# Antibody variants against a Sedimentibacter cupin

The surface this antibody Fv covers on the cupin domain-containing protein from Sedimentibacter is made mostly of loops, with a few strand residues alongside. It mixes polar side chains and accessible backbone with prolines and other nonpolar groups.

Target sequence: MNYRNTESSIVFNDNQFTKKIVFEDENVLSFVLNFKPGQSLPNHQHENSDLIFIVIQGKGEVQVGEEVQKIQKGSAVLAKGKESFGIPSVEEDLSIFVTLTPKPNNTKFAQEIG

Starting Fv: VH: QVQLQESGPGLVKPSETLSLTCTVSGFPFDFISFHWVRQAPGKGLEWLGVIFLDGSTHYNTPFTSRLTISVDTSKNQFSLKLSSVTAADTAVYYCARIDPGGLDHWGQGTLVTVSS VL: EIVLTQSPDFQSVTPKEKVTITCRASQSLYIWLHWYQQKPDQSPKLLIKHISQSESGIPSRFSGSGSGTDFTLTINSLEAEDAATYYCQQAWGLTLTFGQGTKLEIK

Folding the sequences together gives this model.
């Protein structure tokens, strides 16, 4: 059984958002992203992977393609590989559990941030 | 800290391919987009295109047929090729990257002159 | 394609004056509007991100405001070192555009 409690991956940094790896195997990369208000994630793409996330805590906004949606604890989001994905604004300390499948080919995606 | 440095020939003949490389040092590299921007003498900034770490690219519409941007993450490099150049492609070429919000890291720029 | 139109193209200004530069977008940009300063023979420098968030080390006389399609860069008390060209830039999607630039010169 591969088990992790995502609470241990909720870590904030005043200077930038954090990324904490939770699961990494041959087909799956999962991590927690943590943002303080004023931090953001620029619009970007994972062309060959689908991105799924669930909000663990906090409030903010997600942008997928041209749509912006407010998110809060329990919000679930799917961004398909050809869709852009970003976090334009953070209202309350935001933690999201993210899974990419399949795992991206570039090993730099599996590096922690913050 | 993060540093970007453009390199390549300063002179290119008309109808040939302009080829530049940007070397990136520093961390992080994994969520960052890489951009090429140019500036013709006395003119404004013109965005050329972007590449993401997974190799996906998006180009400014006028350049879609002539522009190729590529990345080699093992060498921390990304490159630009612009085919079939004319005098209108004479410009200072900048590489730049984003690390949260905006283009916050720029290379020093390199002048490329298209001349016979 | 998202077009950014700045005004004015050029302004000759006296030190201590308040300067206002506008940027109008062809569509709503939400938060994805940034401002850059470029001095002669230098690379552009990010001043303000996300409409109104100043970068570290930027003098307090610089401020940004606006929403939707209309954005403003303000220099409250111009200093001689502020003579430069200023650009707005959008990052709404995966592609970027710059405004045509606003050149400020000191009288």
């Amino acid at each position: 059984m591969n088990y992790r409690n995502t609470e241990s991956s909720i870590v904030f940094n005043d200077n930038q958002f954090t990324k904490k790896i939770v699961f990494e195997d041959e087909n799956v990369l999962s991590f927690v992203l943590n943002f303080k208000p004023g931090q953001s994630l620029p619009n970007h793409q994972h062309e060959n992977s689908d991105l799924i996330f669930i909000v663990i805590q906090g409030k903010g906004e997600v942008q997928v393609g041209e749509e912006v949606q407010k998110i809060q604890k329990g919000s679930a989001v799917l961004a398909k590989g050809k869709e852009s994905f970003g976090i334009p604004s953070v209202e309350e300390d935001l933690s999201i559990f993210v899974t990419l499948t399949p795992k991206p080919n570039n090993t730099k995606f599996a590096q922690e941030i913050g | 800290q993060v540093q970007l440095q453009e390199s390549g020939p300063g002179l290119v003949k008309p109808s040939e391919t302009l080829s530049l490389t940007c070397t990136v040092s520093g961390f992080p590299f994994d969520f960052i987009s890489f951009h090429w921007v140019r500036q013709a003498p006395g003119k404004g900034l013109e965005w050329l295109g972007v590449i993401f770490l997974d190799g996906s690219t998006h180009y400014n519409t006028p350049f879609t047929s002539r522009l190729t941007i590529s990345v080699d993450t093992s060498k921390n490099q990304f490159s630009l090729k612009l085919s079939s150049v004319t005098a209108a492609d004479t410009a200072v070429y900048y590489c730049a990257r984003i690390d949260p919000g905006g283009l916050d890291h720029w290379g020093q720029g390199t002048l490329v002159t298209v001349s016979s | 394609e998202i077009v950014l139109t700045q005004s004015p193209d050029f302004q000759s200004v006296t030190p201590k004056e308040k300067v206002t530069i506008t940027c109008r977008a062809s569509q709503s940009l939400y938060i994805w509007l940034h401002w850059y300063q470029q001095k002669p023979d230098q690379s552009p420098k990010l001043l303000i991100k996300h409409i109104s968030q100043s970068e570290s080390g930027i003098p307090s006389r610089f401020s940004g405001s606006g929403s939707g399609t209309d954005f403003t860069l303000t220099i409250n008390s111009l200093e001689a070192e502020d003579a430069a060209t200023y650009y707005c830039q959008q990052a709404w999607g995966l592609t970027l555009t710059f405004g045509q630039g606003t050149k400020l010169e000191i009288k």

Binder residues carry HC or LC for heavy or light chain, and residues without a prefix belong to the target. Numbering is sequential along each chain and follows no antibody scheme. All structures and effects on binding are computed, not measured. Each variant is built on the baseline, the best design so far, which begins as the starting Fv.

## 1. LC Y30A + LC W92F

In CDR-L1, LC Y30 hydrogen-bonds to target E61 and rests against V68 and P88. In CDR-L3, LC W92 lies against Q63 and E66, while its backbone hydrogen-bonds to N43 and Q63. Prediction against the baseline: equivalent, so neither mutation is kept.

LC F92 preserves those contacts, suggesting that a smaller ring suffices. LC A30 only grazes Q63 and V68, but new hydrogen bonds from LC H50 to S40 and from the LC A91 backbone to N43 may compensate.

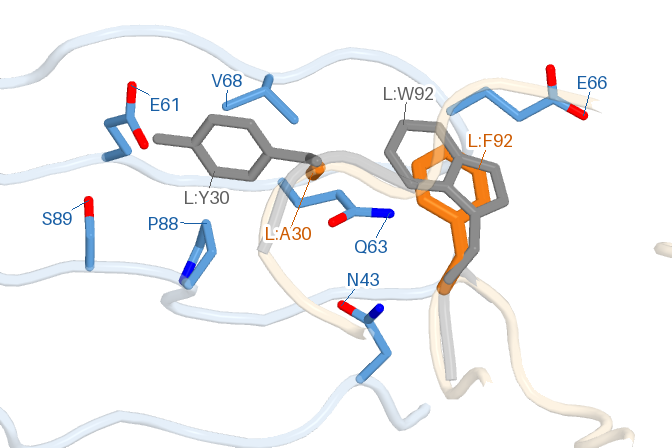
LC Y30A + LC W92F near target N43, E61, Q63 and V68, with old side chains gray, new ones orange and target residues blue. Dashes in these pictures mark polar contacts in a single prediction; the text counts only contacts that most of the models share.

## 2. LC Y30F + LC I31V

LC Y30 and LC I31 both touch target P88, and the tyrosine also bonds to E61. With these mutations, the binder likely ranks far below the baseline.

No reliable pose emerges. Only a hydroxyl and a methyl group are removed, and variant 1 tolerates losing the E61 bond, so the contacts do not explain a drop this large.

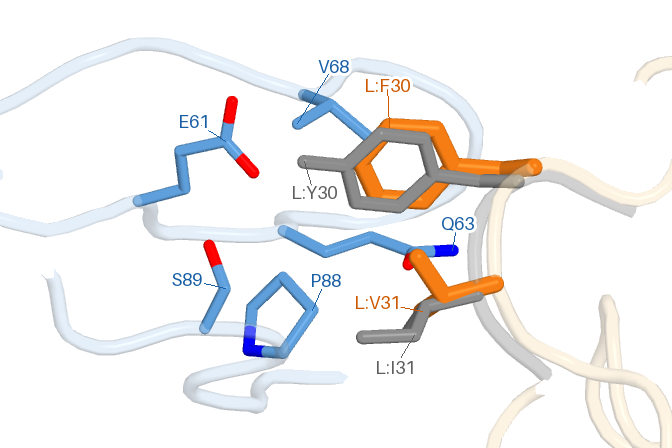
LC Y30F + LC I31V overlaid on the earlier pose, near target E61, V68 and P88.

## 3. HC F29I + LC L94G

HC F29 in CDR-H1 leans on target K108, while LC L94 in CDR-L3 sits among H44, Q45 and S84. For this pair, the model expects binding to fall sharply.

The binder cannot be placed with confidence. Glycine removes the leucine's packing surface and may loosen the loop, though loss of the heavy-chain ring could also contribute.

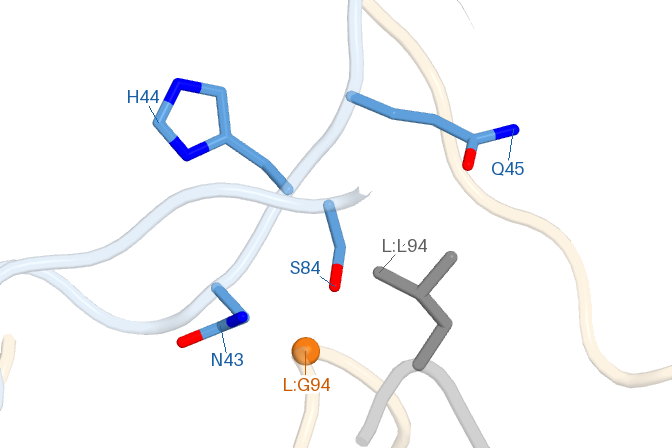
LC L94G beside target N43, H44, Q45 and S84.

## 4. HC F29M + HC L53Y

HC F29 contacts target K108. HC L53 in CDR-H2 meets F109 and hydrogen-bonds through its backbone to N106. Think of this pair as neutral for predicted binding; the baseline stays.

Both new side chains only brush K108, and HC M29 also grazes Q111. HC H58 trades its Q45 hydrogen bond for packing, and LC H50 gains a bond to S40. The original contacts at the mutated positions appear dispensable.

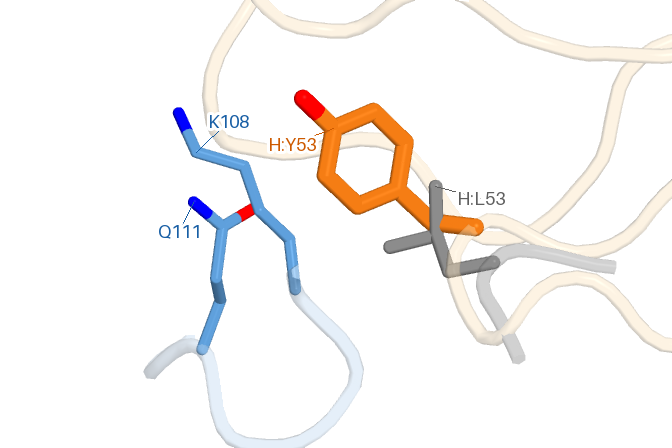
HC L53Y near target K108 and Q111, with the old binder overlaid on the new pose.

## 5. HC S56M + LC W92L

HC S56 in CDR-H2 sits against target E47, and the LC W92 ring covers Q63 and E66. The binder bearing both mutations is predicted to stick far less well than the baseline.

Its pose is uncertain. Methionine may crowd a site suited to serine, or leucine may lack the flat face that tryptophan and phenylalanine share.

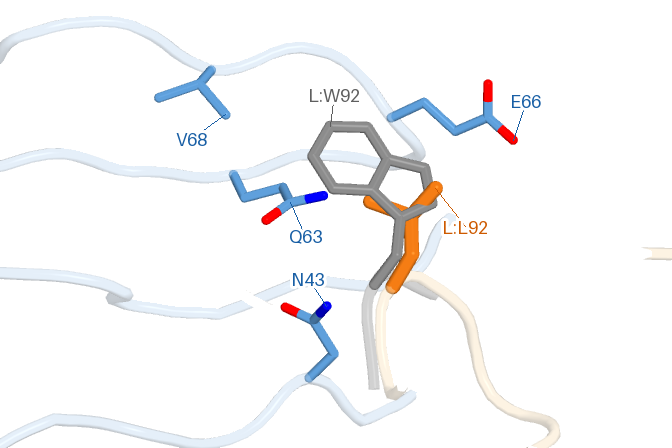
LC W92L beside target N43, Q63, E66 and V68.

## 6. HC F31L + HC D54G

HC F31 in CDR-H1 makes nonpolar contact with target F17 and I113. HC D54 in CDR-H2 hydrogen-bonds to the E47 backbone and touches F109. Computed against the baseline, the outcome is strongly negative for binding.

There is no dependable pose to inspect. An aromatic ring and a hydrogen-bond acceptor disappear together, and either loss could be responsible.

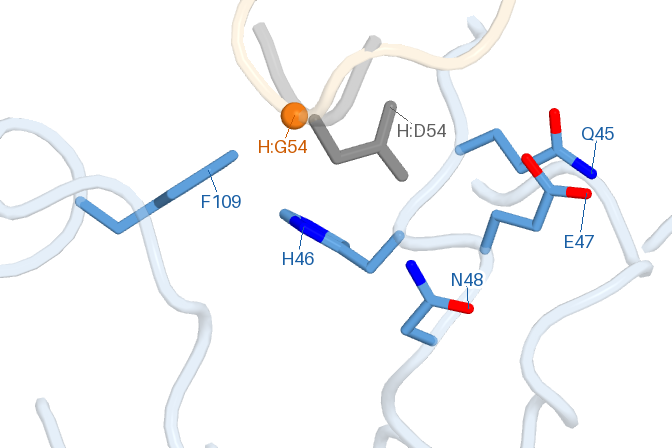
HC D54G overlaid on the earlier pose, near target H46, E47 and F109.

## 7. HC D30M + LC Y30I

HC D30 in CDR-H1 touches target I113, while LC Y30 reaches E61, V68 and P88. Prediction against the baseline: worse.

The new contacts are unresolved. Variant 1 loses the I113 and E61 contacts without a net penalty, so the added bulk of methionine, the lost charge or the branching of isoleucine may matter more.

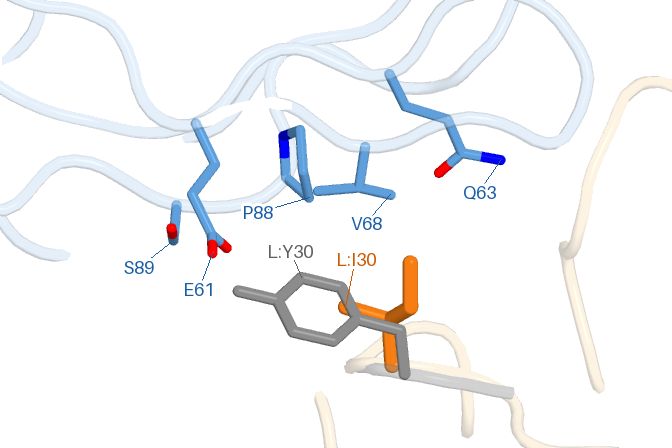
LC Y30I beside target E61, V68 and P88.

## 8. HC P28I + HC P100F

HC P28 in CDR-H1 has no lasting target contact, and HC P100 in CDR-H3 only skims S40 and P42. With these mutations, the binder likely ranks far above the baseline. Both are carried forward.

HC F100 now lies against Q16, F17 and I113, whereas HC I28 just reaches Q111. HC F29 replaces HC D30 against I113, and hydrogen bonds form from LC H50 to S40 and from LC Q53 to the G38 backbone. Covering a hydrophobic patch with the new ring is a plausible cause, although neither proline replacement is tested alone.

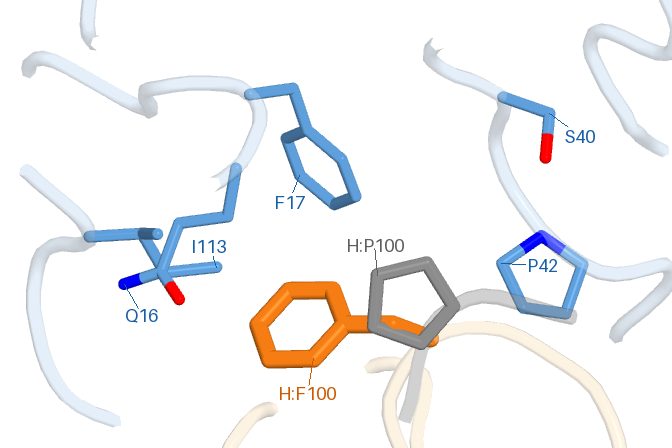
HC P100F among target Q16, F17, S40, P42 and I113.

## 9. HC F52S + LC Q53L

HC F52 in CDR-H2 presses on target H44, and LC Q53 in CDR-L2 bonds to the G38 backbone. For this pair, the model expects binding to fall below the new baseline.

HC S52 merely grazes Q45, and LC L53 stays near G38 with a side chain that cannot hydrogen-bond. A new bond from HC S56 to the E47 backbone apparently does not offset the lost ring contact and polar link.

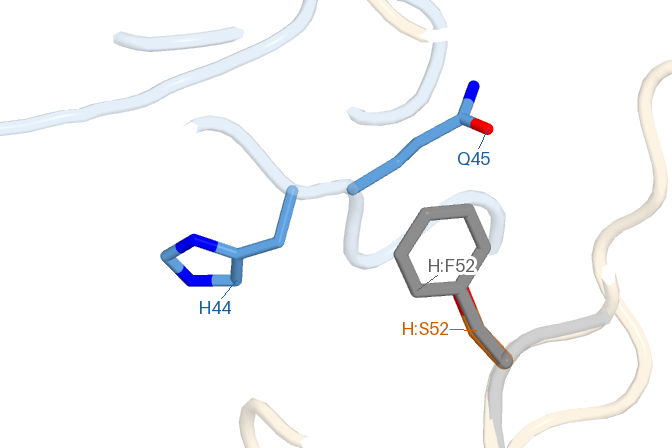
HC F52S beside target H44 and Q45.

## 10. LC I31V + LC W32Y

LC I31 touches target P88. Its CDR-L1 neighbor LC W32 spans P42, N43 and P88 and hydrogen-bonds to Q63. Think of this pair as a downgrade to modelled binding.

LC V31 still meets P88, and LC Y32 retains N43, P88 and the Q63 bond but loses P42. Tyrosine may be too narrow to bridge both prolines, though the valine's share is unknown.

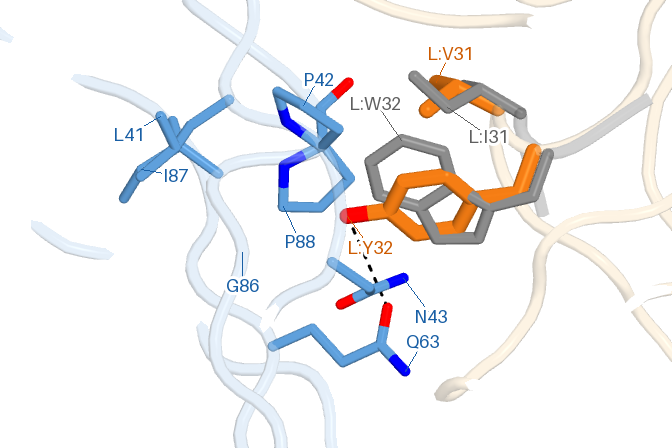
LC I31V + LC W32Y near target P42, N43, Q63 and P88.

## 11. HC F31Q + LC W32V

In this baseline, HC F31 nestles among target F17, L41, H44 and I113, while LC W32 bridges P42 and P88 and bonds to Q63. The variant is predicted to hold the target far more weakly.

HC Q31 keeps only F17 and L41, and LC V32 only P88. Hydrogen bonds from HC H58 to Q45 and from LC Y30 to E61 also vanish. Removing two broad rings probably leaves nonpolar target surface poorly covered.

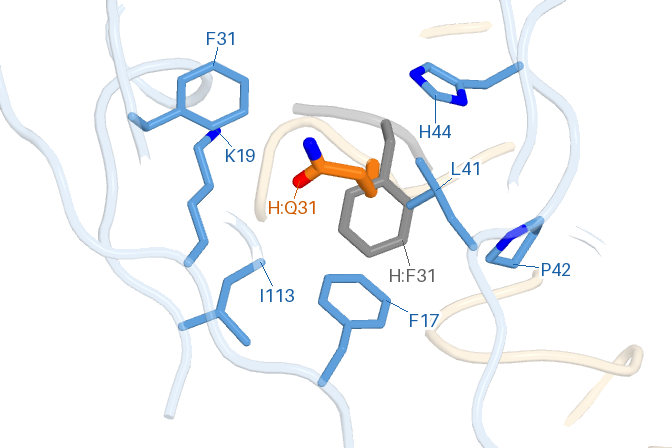
HC F31Q among target F17, L41, H44 and I113.

## 12. HC I28H + LC L94T

HC I28 lightly touches target Q111, and LC L94 fits against N43, H44, Q45 and S84. The computed outcome relative to the baseline is strongly negative for binding.

The model settles on no trustworthy pose. As in variant 3, shortening LC L94 accompanies a large loss, which suggests that its nonpolar bulk matters. Both variants, however, carry a second mutation.

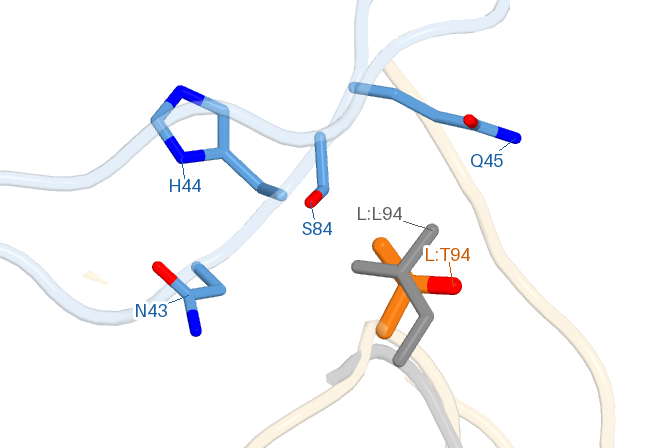
LC L94T beside target N43, H44, Q45 and S84.

## 13. HC H58W + HC G101N

HC H58 in CDR-H2 hydrogen-bonds to target Q45, and HC G101 in CDR-H3 skims P42. Prediction against the baseline: far worse.

HC W58 keeps the bond, and HC N101 makes only faint contact with S40 and P42. The losses are in the light chain, including the LC W92 bond to E66 and LC L94 contact with N43. Added bulk may shift the fit, but the local contacts do not explain the drop.

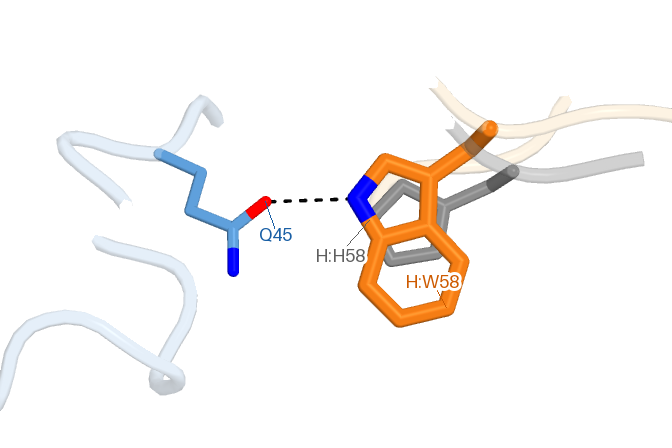
HC H58W beside target Q45.

## 14. HC F27Y + HC L53M

HC F27 in CDR-H1 grazes target Q111, while HC L53 contacts F109 and bonds through its backbone to N106. With these mutations, the binder likely ranks alongside the baseline, which is retained.

HC Y27 gains a hydrogen bond to the E112 backbone. HC M53 only brushes N105, N106 and K108, and framework residue HC T73 lets go of N106. Gains and losses may cancel, and HC L53 again looks replaceable.

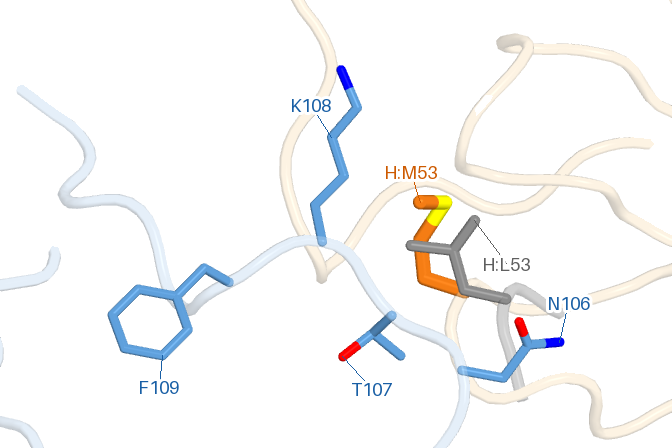
HC L53M near target N106, K108 and F109.

## 15. HC S56T + LC Y30W

HC S56 abuts target E47, and LC Y30 lies across V68 and P88 while bonding to E61. For this pair, the model expects binding to fall steeply.

The bound arrangement is uncertain. Both side chains grow, so crowding at either site is a reasonable guess.

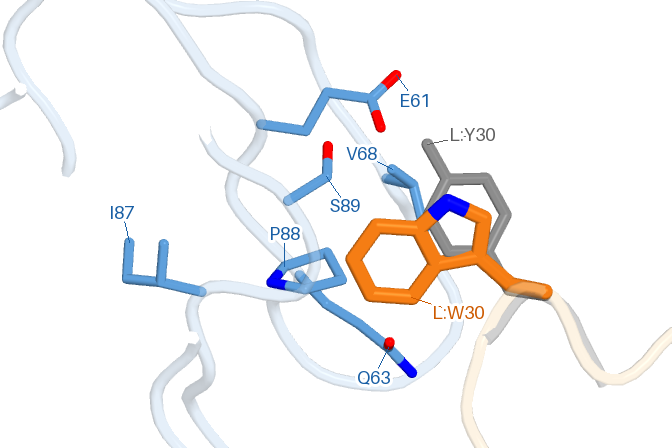
LC Y30W overlaid on the earlier pose, near target E61, V68 and P88.

## 16. LC W92F + LC G93T

LC W92 covers target Q63 and E66, hydrogen-bonds to E66, and makes backbone bonds to N43 and Q63. Next to it in CDR-L3, LC G93 scarcely reaches N43. Think of this pair as an upgrade to predicted binding; both mutations join the baseline.

LC F92 keeps the packing and backbone bonds but not the E66 bond, and LC T93 adds contact with E66. HC D30 meets K19, while HC D54 switches its bond from the E47 backbone to H46 and touches P104. The bonds from HC H58 to Q45 and LC Y30 to E61 are lost. Threonine may add useful surface and steady the loop, but its effect is not isolated.

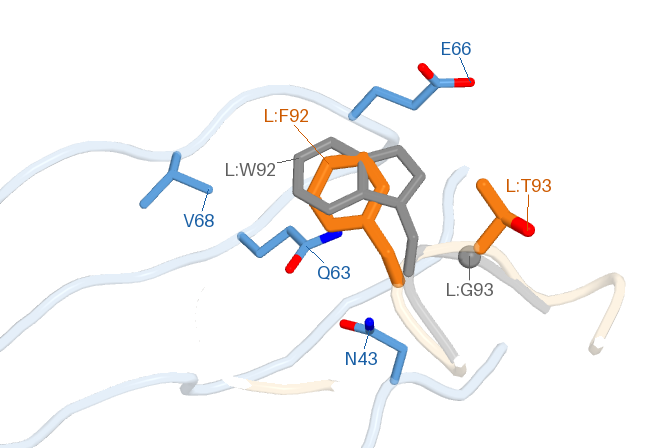
LC W92F + LC G93T near target N43, Q63, E66 and V68.

## 17. HC S56Q + LC H50S

HC S56 now touches target E47 and hydrogen-bonds to its backbone, while LC H50 in CDR-L2 grazes S40. The binder bearing these mutations is predicted to stick far less well than the baseline.

HC Q56 lies against Q45 and E47 without that bond, and LC S50 still grazes S40. HC D54 loses its H46 bond, and HC F27 and HC I28 lose their hold on Q111. The longer glutamine may displace the heavy-chain loops, consistent with variants 5 and 15, although a role for LC H50S cannot be excluded.

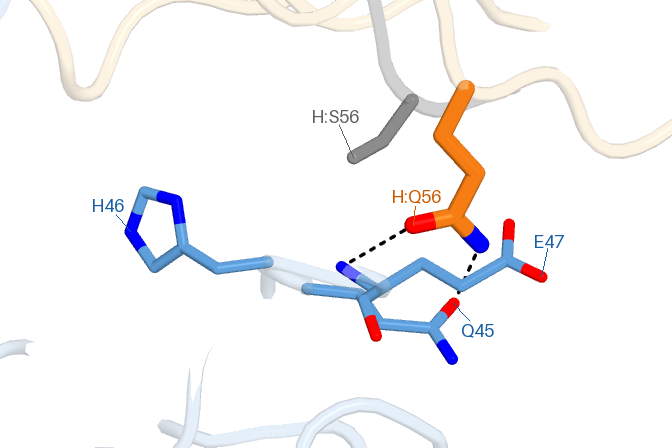
HC S56Q beside target Q45, H46 and E47.

## Best design

Variant 16 is the overall best, carrying HC P28I + HC P100F + LC W92F + LC G93T. It is predicted to bind far better than the start, and its interface is modelled with confidence.

Final Fv: VH: QVQLQESGPGLVKPSETLSLTCTVSGFIFDFISFHWVRQAPGKGLEWLGVIFLDGSTHYNTPFTSRLTISVDTSKNQFSLKLSSVTAADTAVYYCARIDFGGLDHWGQGTLVTVSS VL: EIVLTQSPDFQSVTPKEKVTITCRASQSLYIWLHWYQQKPDQSPKLLIKHISQSESGIPSRFSGSGSGTDFTLTINSLEAEDAATYYCQQAFTLTLTFGQGTKLEIK

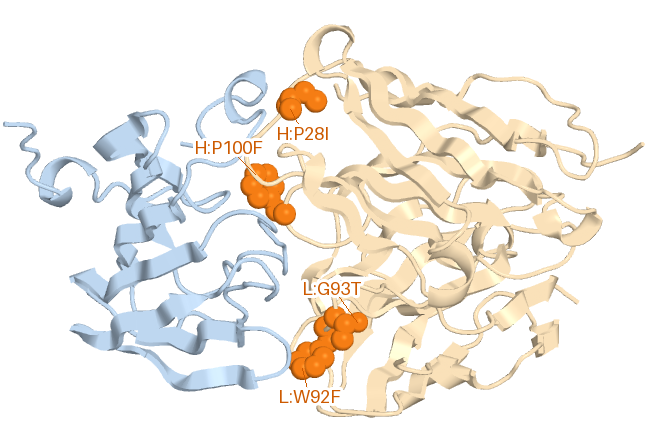
The final complex, with the target pale blue, the binder pale orange and side chains that differ from the start as orange spheres.

## What this target wants

The predictions favor aromatic rings over the target's nonpolar patches: HC F31 against F17, L41 and H44, HC F100 against F17 and I113, HC F52 against H44, and the broad LC W32 across P42 and P88.

In CDR-L3, they favor a ring at LC 92, with backbone bonds to N43 and Q63, followed by threonine against E66 and leucine against H44, Q45 and S84. Short polar side chains suit the H46 and E47 loop, as HC D54 and HC S56 illustrate. In the final model, HC D30 also forms a salt bridge with K19.

HC L53 appears tolerant of change, while the evidence at LC Y30 is mixed. The predictions disfavor shrinking LC W32 or LC L94, removing the ring at HC 31, HC 52 or LC 92, and enlarging HC S56 or the HC H58 and HC G101 pair. Because every variant combines two mutations, these preferences are firmest where several variants agree.